# A minibinder for a Chironomus THAP4-like barrel

The target is a THAP4-like heme-binding beta-barrel domain-containing protein from Chironomus, possibly just one domain of it.

Target sequence: MHSFLKKLLGTWKSVEAIGKYPTIKNFAYNEELVFEERGQPLLIYKAITNIGGVTKHCESGFIRANAQNNKAFTNEAHNFGLSVVMEGEISENKMTLESKELGRLSVGKEPFVTKIAKIYELSSDDTLIITTDMATTSTEMTNHLIVTYKKENV

Starting minibinder sequence: GEEERRRLGEDLQRAGEAHAASKSDEDAARLADAAQAILDGDEEDEDVRFLLKRVVFVLKMSMQL

Predicted complex (target, then binder):
Amino acid sequence: MHSFLKKLLGTWKSVEAIGKYPTIKNFAYNEELVFEERGQPLLIYKAITNIGGVTKHCESGFIRANAQNNKAFTNEAHNFGLSVVMEGEISENKMTLESKELGRLSVGKEPFVTKIAKIYELSSDDTLIITTDMATTSTEMTNHLIVTYKKENV
Amino acid sequence: GEEERRRLGEDLQRAGEAHAASKSDEDAARLADAAQAILDGDEEDEDVRFLLKRVVFVLKMSMQL
Repeated sequence: MHSFLKKLLGTWKSVEAIGKYPTIKNFAYNEELVFEERGQPLLIYKAITNIGGVTKHCESGFIRANAQNNKAFTNEAHNFGLSVVMEGEISENKMTLESKELGRLSVGKEPFVTKIAKIYELSSDDTLIITTDMATTSTEMTNHLIVTYKKENV
Repeated sequence: GEEERRRLGEDLQRAGEAHAASKSDEDAARLADAAQAILDGDEEDEDVRFLLKRVVFVLKMSMQL
């Protein structure tokens, strides 16, 4: 398994913005990422996001890499009905991905996601930053989301 | 100004508490609106802005179920 993917193994918790806007704590945003392996050269992952103790987003998938050409590949599913295949580049501390194929459940509602790009970056052994950009049927690629995570029980 | 930021923060807190209690899409929408109102105002702290952008996005996507 590619060395970058090995560094992701374990549990990661999102870091909240604190101290500058006291009322933000009252509705608490937190996200947990779990990356596992089961003897195959890939990661199995799950992400769960809570707002105010209520689960709002779930995401799960597989992450693969080809170390010979430094390519990365994912297939992911999201609770709001999106399925996506992503491809991109991988290095020692960074993985960049963009959507190649997207599907959706027919029960889903507008606006639909039309493109996703993600950047995984390890700024240290215990700090992960994920940047996500999305386009939808009503917005261009302008939804810039940045989440910082700390590794639990390093 | 400061008084408007305080009012918007109080609105966010009340919307957050209502959503946590009811777990309803209606209260999720109100919470997203309260967070967006701060983003539309004069908030300059980039960490706060990024958090609120995530909150708005996640809430709106959750309402597509």

All structures and binding effects described here were predicted by computation, and none is an experimental finding.

## Helix 3 and the target's strands

The first design placed histidine at the binder's Phe57, a helix 3 residue that rested on the target's Met134 and Leu145. Predicted affinity was essentially unchanged, and the starting design remained the parent sequence, the basis for further changes. Histidine reached both partners, suggesting that this patch could accept a more polar ring.

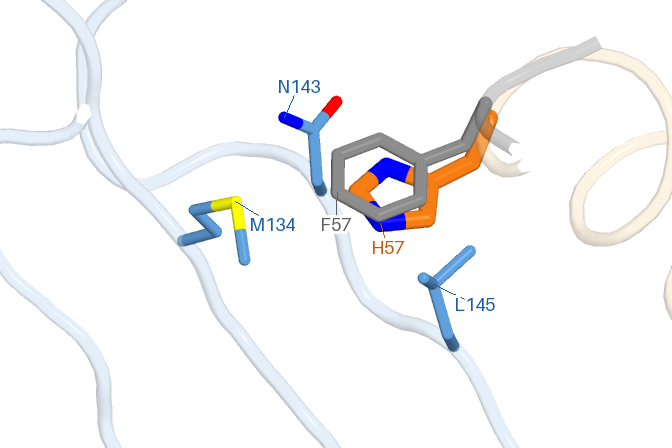
Histidine in place of Phe57 near the target's Met134 and Leu145, with the old side chain gray, the new one orange and target residues blue. Here and below, any dashes link polar atoms that lie close in one sampled model; the text counts only contacts that most of the models share.

The next design put arginine in place of Lys53 and leucine in place of Val55. Lys53 grazed the target's His144 and Leu145, while Val55 lay against its Phe27 and Tyr29. The pair gave a predicted loss and was dropped. Arginine stayed marginal, and leucine traded Tyr29 for the target's Ile51. The larger side chain may have fitted the aromatic surface less well, although the two changes were not separated.

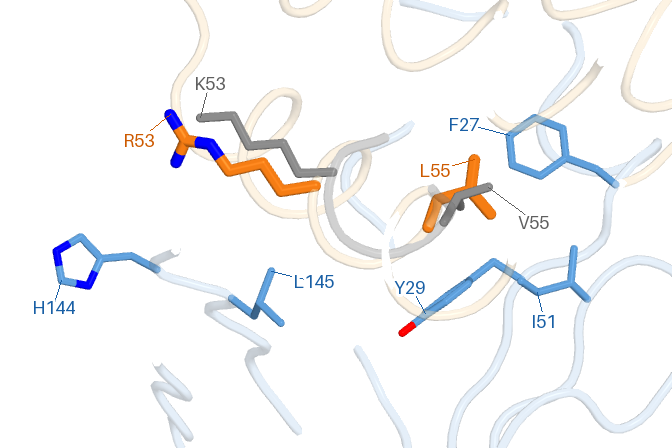
Arginine in place of Lys53 and leucine in place of Val55, with the target's Phe27, Tyr29, Ile51, His144 and Leu145.

Valine was then tried in place of Arg54, which stretched across the target's Tyr29, Leu145 and Val147. Predicted affinity decreased, so arginine stayed. Valine did not reach Val147, and the binder's Leu51 and Val55 lost Tyr29, despite new contacts farther along the helix. A short, branched side chain probably could not cover the same span.

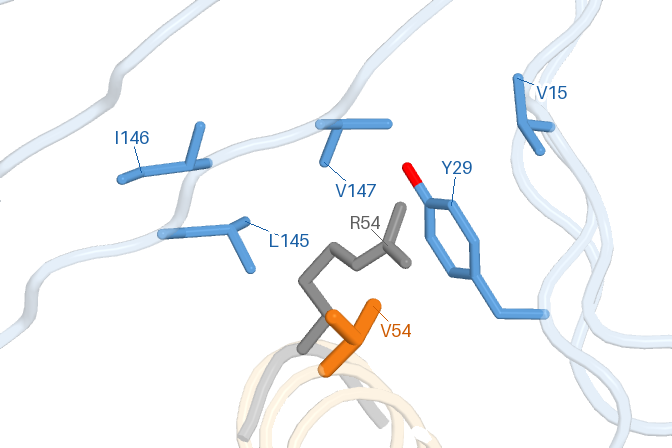
Valine in place of Arg54, with the target's Tyr29, Leu145 and Val147.

## Around the target's Tyr21 and Ile51

Helix 1 received alanine in place of Gly9 and tyrosine in place of His19. The backbone of Gly9 hydrogen-bonded to the target's Thr23, and His19 touched its Val54 and Lys56, hydrogen-bonding to the latter. The design scored about level with the parent sequence and was not adopted. Alanine met the target's Tyr21, while tyrosine lay against its Ile51 and Lys56 and hydrogen-bonded to the Ile51 backbone. The new interactions may simply have offset those given up.

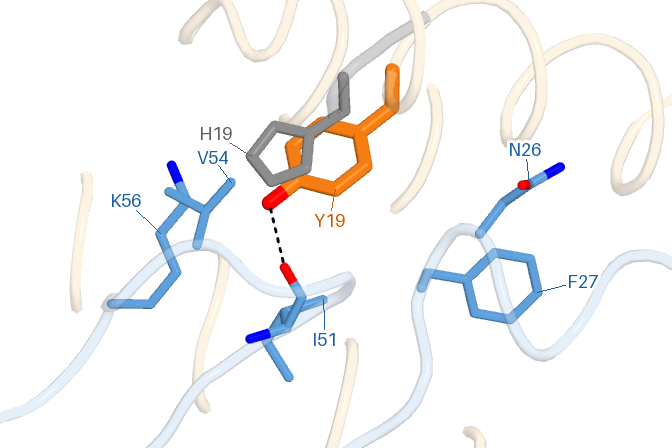
Tyrosine in place of His19, with the target's Ile51, Val54 and Lys56.

Another design combined serine in place of Asp47 with phenylalanine in place of Met61, both in helix 3. Asp47 brushed the target's Ala17, and Met61 leaned on its Phe80. Together the changes were expected to hurt, and neither was kept. Phenylalanine still met Phe80, but serine had no lasting partner, and the binder's Ile38 lost the target's Tyr21. A rigid ring may have suited the site less than flexible methionine, but the loss of aspartate could equally have been responsible.

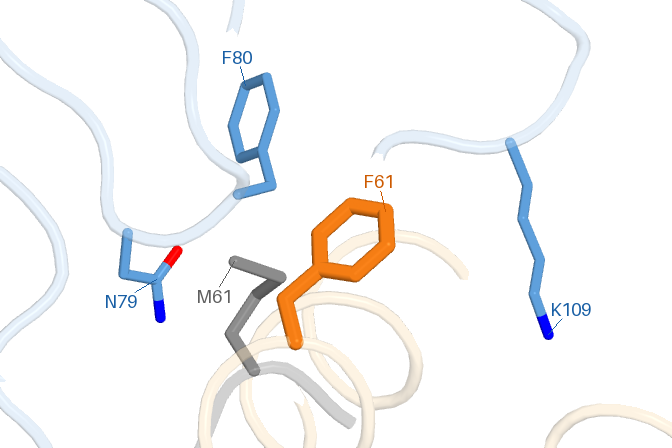
Phenylalanine in place of Met61 near the target's Asn79, Phe80 and Lys109, with the old binder overlaid on the new pose.

Isoleucine in place of Glu43 altered a binder loop residue that only skimmed the target's Tyr21. The predicted effect was neutral, and the parent sequence stood. Isoleucine made no persistent contact, so its hydrophobic surface apparently went unused.

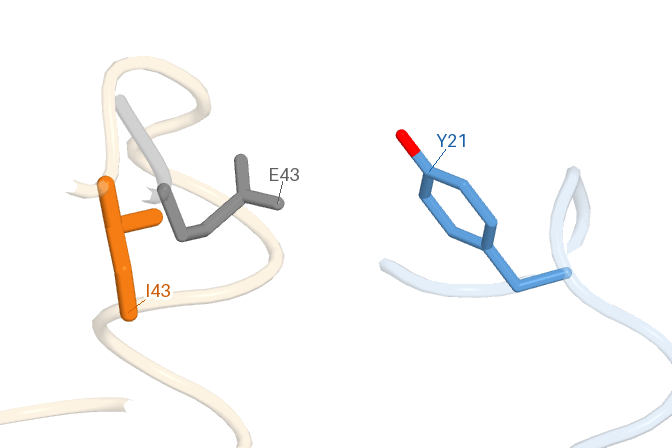
Isoleucine in place of Glu43, near the target's Tyr21.

Glutamate in place of Arg54 reversed the charge of the binder side chain lying over the target's Tyr29, Leu145 and Val147. This design was inferior by the score and was set aside. Glutamate kept all three contacts, though the binder's Ile38 lost the target's Tyr21. Covering the patch was evidently not enough, and repulsion from the target's nearby Glu31 was a plausible cause.

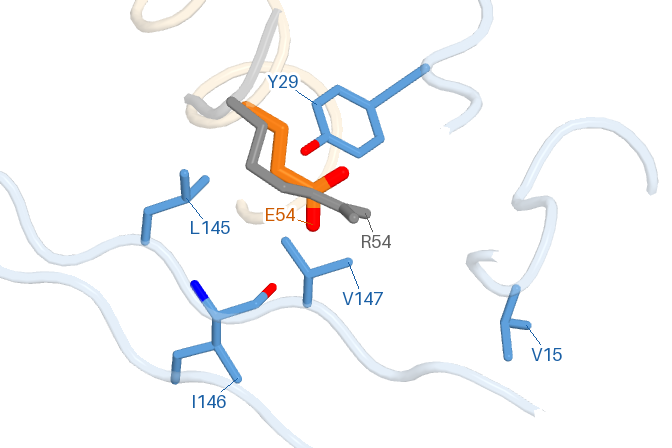
Glutamate in place of Arg54, with the target's Tyr29, Leu145 and Val147.

In helix 1, threonine was put in place of Ala20, which lightly touched the target's Gly52 and Val54. Predicted affinity held steady, and alanine was retained. Threonine formed a hydrogen bond to the Gly52 backbone, which may only have repaid the cost of displacing water.

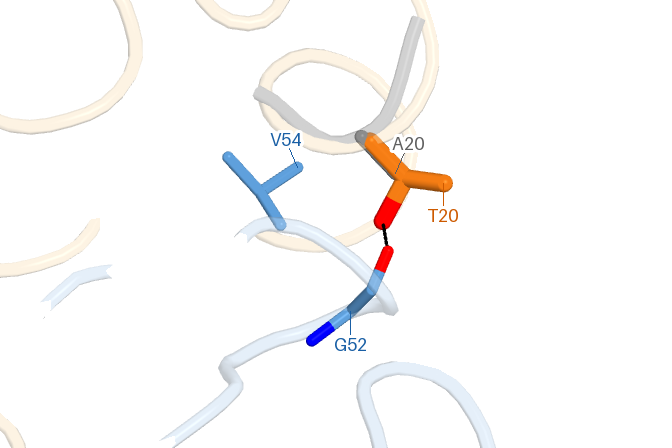
Threonine in place of Ala20, with the target's Gly52 and Val54.

Lysine in place of Leu31 changed a helix 2 residue with only a glancing contact to the target's Ile51. The predicted loss was large, and the change was rejected. No reliable binding arrangement emerged, so new contacts could not be assigned. Leucine may have mattered chiefly in holding the binder's helices together, a role poorly served by a charged side chain.

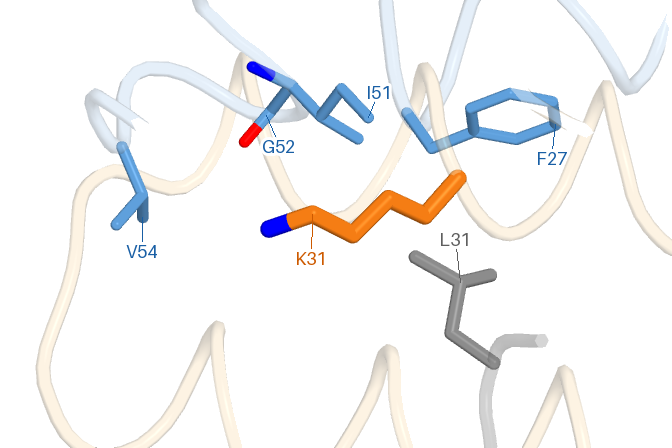
Lysine in place of Leu31 near the target's Phe27 and Ile51, with the variant overlaid on the earlier design's pose.

## The target's Val15 to Tyr29 stretch and the adjoining strands

Two neighbors in helix 3 changed together, with asparagine in place of Phe50 and arginine in place of Leu51. Phe50 had contacted the target's Ile146, and Leu51 its Ala17 and Tyr29. Predicted affinity increased, and this design became the parent sequence. Asn50 kept Ile146, while Arg51 kept both of leucine's partners, added the target's Ile18 and hydrogen-bonded to the backbone of its Val15. The binder's Gln13 lost the target's Thr23. Supplying a donor to the target's backbone may have helped, but neither change could be credited alone.

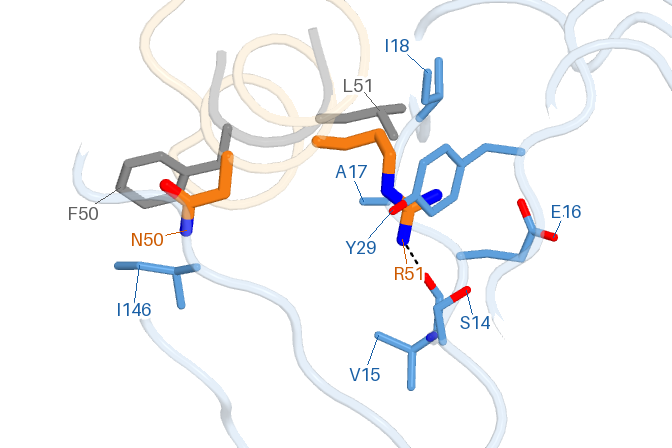
Asparagine in place of Phe50 and arginine in place of Leu51, with the target's Val15, Ala17, Ile18, Tyr29 and Ile146.

On this new parent sequence, glutamate was tried in place of Arg6, a helix 1 residue without a regular target partner. There was no appreciable predicted effect, and the change was not carried forward. Glutamate also stayed clear of the target, which probably explained the indifference to charge, although the binder's Glu43 settled against the target's Tyr21.

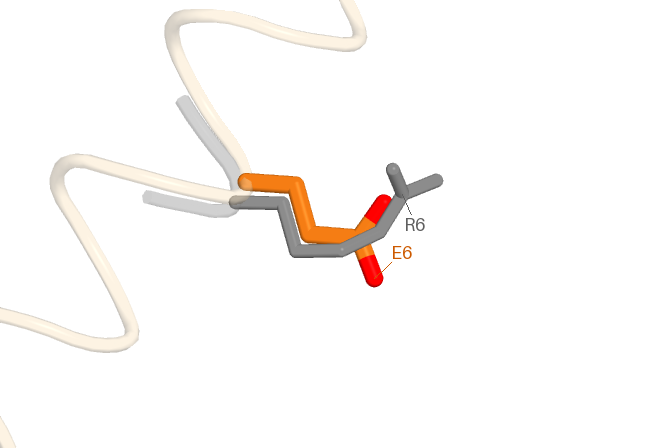
Glutamate in place of Arg6, with no target residue close enough to be drawn.

The following design had phenylalanine in place of Arg54 and methionine in place of the terminal Leu65. Arg54 by now formed a salt bridge with the target's Glu31 and touched its Tyr29 and Val147, while Leu65 lay against its Asn79 and Phe80. The result was a predicted loss, and both changes were discarded. Methionine preserved leucine's contacts, and the binder's Gln64 gained a backbone hydrogen bond with the target's Lys109. Phenylalanine met the target's Thr49 and Val147 but gave up Tyr29 and the salt bridge. That was the likelier cause, given that valine and glutamate had also fared worse than arginine here.

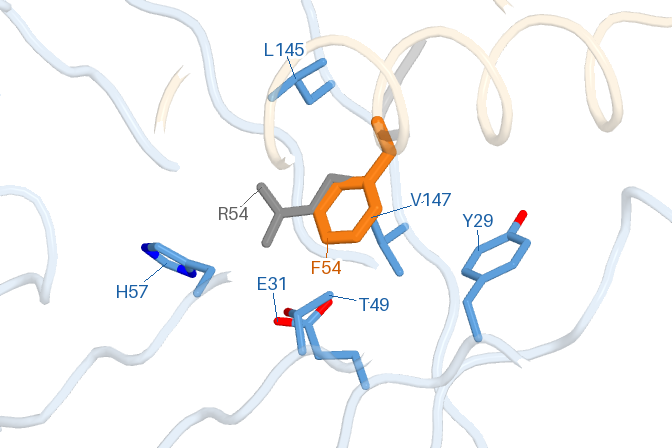
Phenylalanine in place of Arg54, with the target's Tyr29, Glu31, Thr49 and Val147.

Lysine in place of Glu17 was paired with phenylalanine in place of Val55. Glu17, in helix 1, had no consistent target contact, whereas Val55 sat on the target's Phe27 and Tyr29. Predicted affinity decreased, leaving the parent sequence as it was. Lysine grazed Phe27, and phenylalanine added the target's Ile51 to valine's partners. Among other shifts, however, the binder's Arg54 lost Tyr29 and its Leu59 lost the target's Lys56. As with leucine, extra bulk at position 55 may have disturbed the seating of helix 3, though again a second change was present.

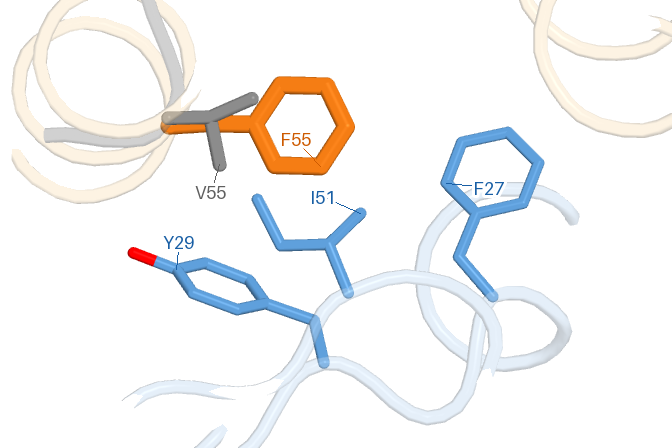
Phenylalanine in place of Val55, with the target's Phe27, Tyr29 and Ile51.

Alanine in place of Glu43 shortened the binder loop residue at the fringe of the target's Tyr21. The design was comparable by the score and was not taken up. Alanine made no lasting contact, and the binder's Glu44 met Tyr21 instead. Together with the isoleucine result, this suggested that position 43 contributed little.

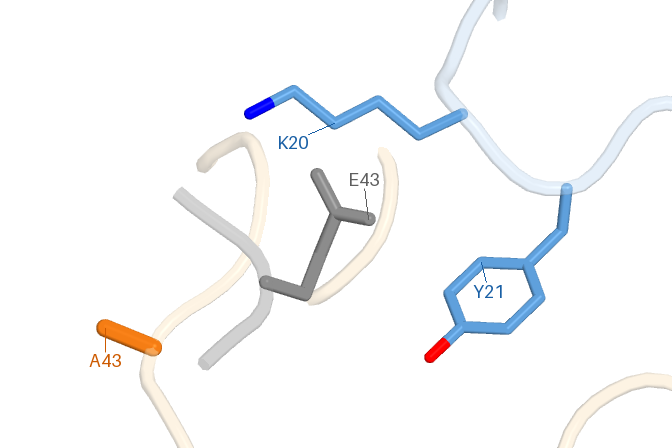
Alanine in place of Glu43, near the target's Lys20 and Tyr21.

## Contacts from all three helices

Proline in place of Gly16, in helix 1, was combined with isoleucine in place of Leu31, in helix 2. Gly16 had no regular target contact, and Leu31 just reached the target's Ile51. Predicted affinity decreased sharply, and the pair was abandoned. Proline touched the target's Phe27, but isoleucine found no stable partner. The binder's His19 and Lys23 lost the target's Val54, and its Ala20 lost the target's Gly52. Proline lacks the amide hydrogen needed within a helix and may have distorted helix 1, although isoleucine could also have upset the binder's core.

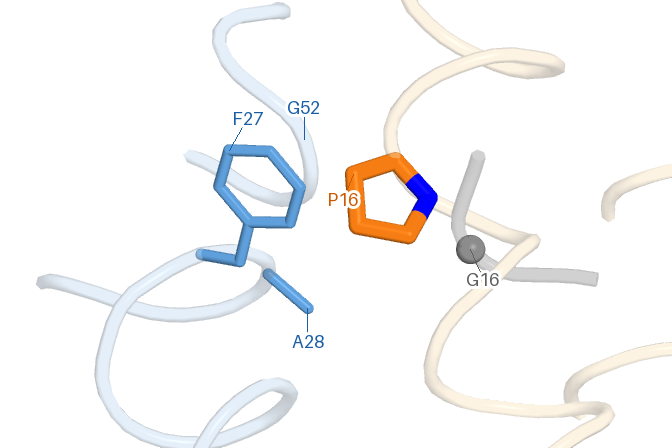
Proline in place of Gly16 near the target's Phe27 and Gly52, with the old binder overlaid on the new pose.

Threonine in place of Phe57 removed the binder's ring from the target's Met134 and Leu145. Predicted affinity hardly moved, and phenylalanine stayed. Threonine contacted only Leu145. Since histidine had also been tolerated, this position apparently needed neither a large nor a strongly hydrophobic side chain.

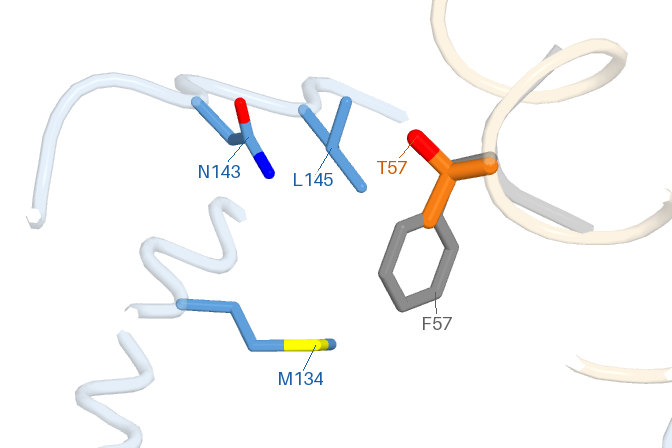
Threonine in place of Phe57, with the target's Met134 and Leu145.

Asparagine was next put in place of Arg51, which hydrogen-bonded to the backbone of the target's Val15 and touched its Ala17, Ile18 and Tyr29. The predicted gain was large, and the design became the new parent sequence. Asparagine kept all these interactions and added a hydrogen bond to the Ala17 backbone. In helix 1, Arg5 gained the target's Tyr21 and Pro22, and the Glu10 backbone bonded to its Thr23. A short amide can both donate and accept hydrogen bonds, which probably suited this stretch of backbone better than long, flexible arginine or nonpolar leucine.

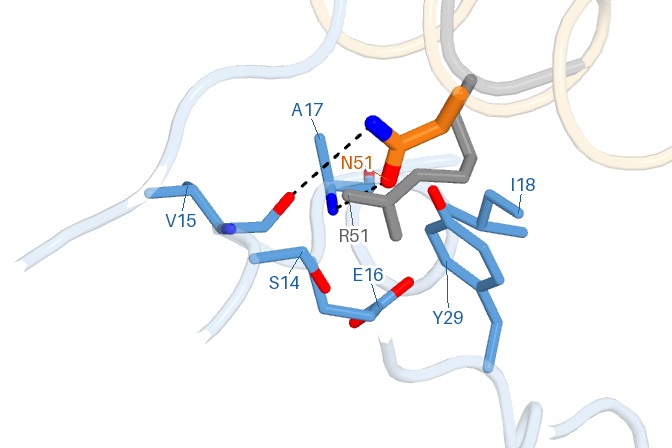
Asparagine in place of Arg51, with the target's Val15, Ala17, Ile18 and Tyr29.

Glutamine in place of Leu52 altered the adjacent binder residue, which lay against the target's Ile18. This change was expected to hurt greatly and was not kept. The complex could not be modelled with confidence, leaving glutamine's contacts unknown. A polar amide may have spoiled a hydrophobic contact, the binder's own packing, or both.

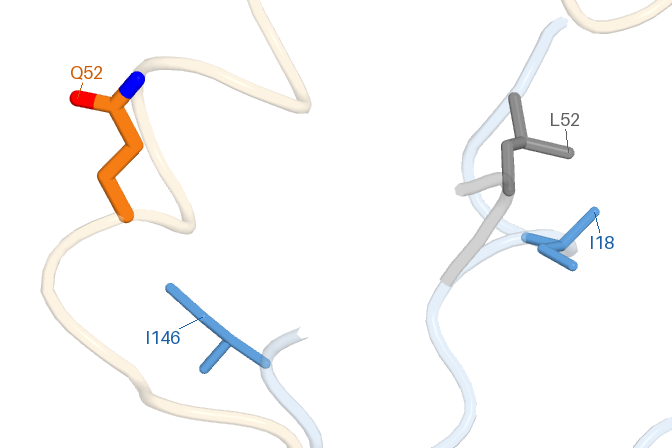
Glutamine in place of Leu52 near the target's Ile18 and Ile146, with the variant overlaid on the earlier design's pose.

## The interface as a whole

The best design carried asparagine in place of both Phe50 and Leu51. It was far superior to the starting design by the score, and its interface was predicted with confidence.

Final sequence: GEEERRRLGEDLQRAGEAHAASKSDEDAARLADAAQAILDGDEEDEDVRNNLKRVVFVLKMSMQL

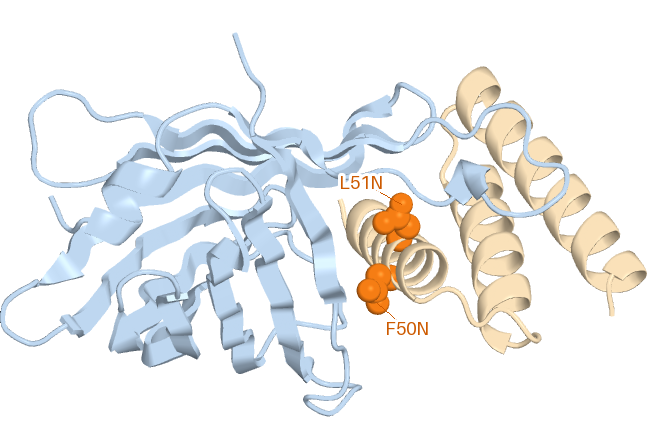
The whole final complex, with the target pale blue, the binder pale orange and the side chains that differ from the start as orange spheres.

The predictions favored a binder anchored through helix 3. They preferred a short amide at position 51 to pair with the backbone of the target's Val15 and Ala17, hydrophobic leucine at 52 against its Ile18, and arginine at 54 to span its Tyr29 and Val147 and bridge to its Glu31. Compact valine appeared to suit position 55, over the target's Phe27, Tyr29 and Ile51, though larger residues were tried only alongside other changes. The binder's Val58, Leu59 and Ser62 extended the modelled interface to the target's Lys56 but were never varied.

Binder positions 6, 20, 43 and 57 tolerated the changes tried without a predicted gain. The predictions argued against lysine at 31, glutamine at 52, and a short, acidic or probably aromatic side chain at 54. They also disfavored proline at 16, at least in combination with isoleucine at 31.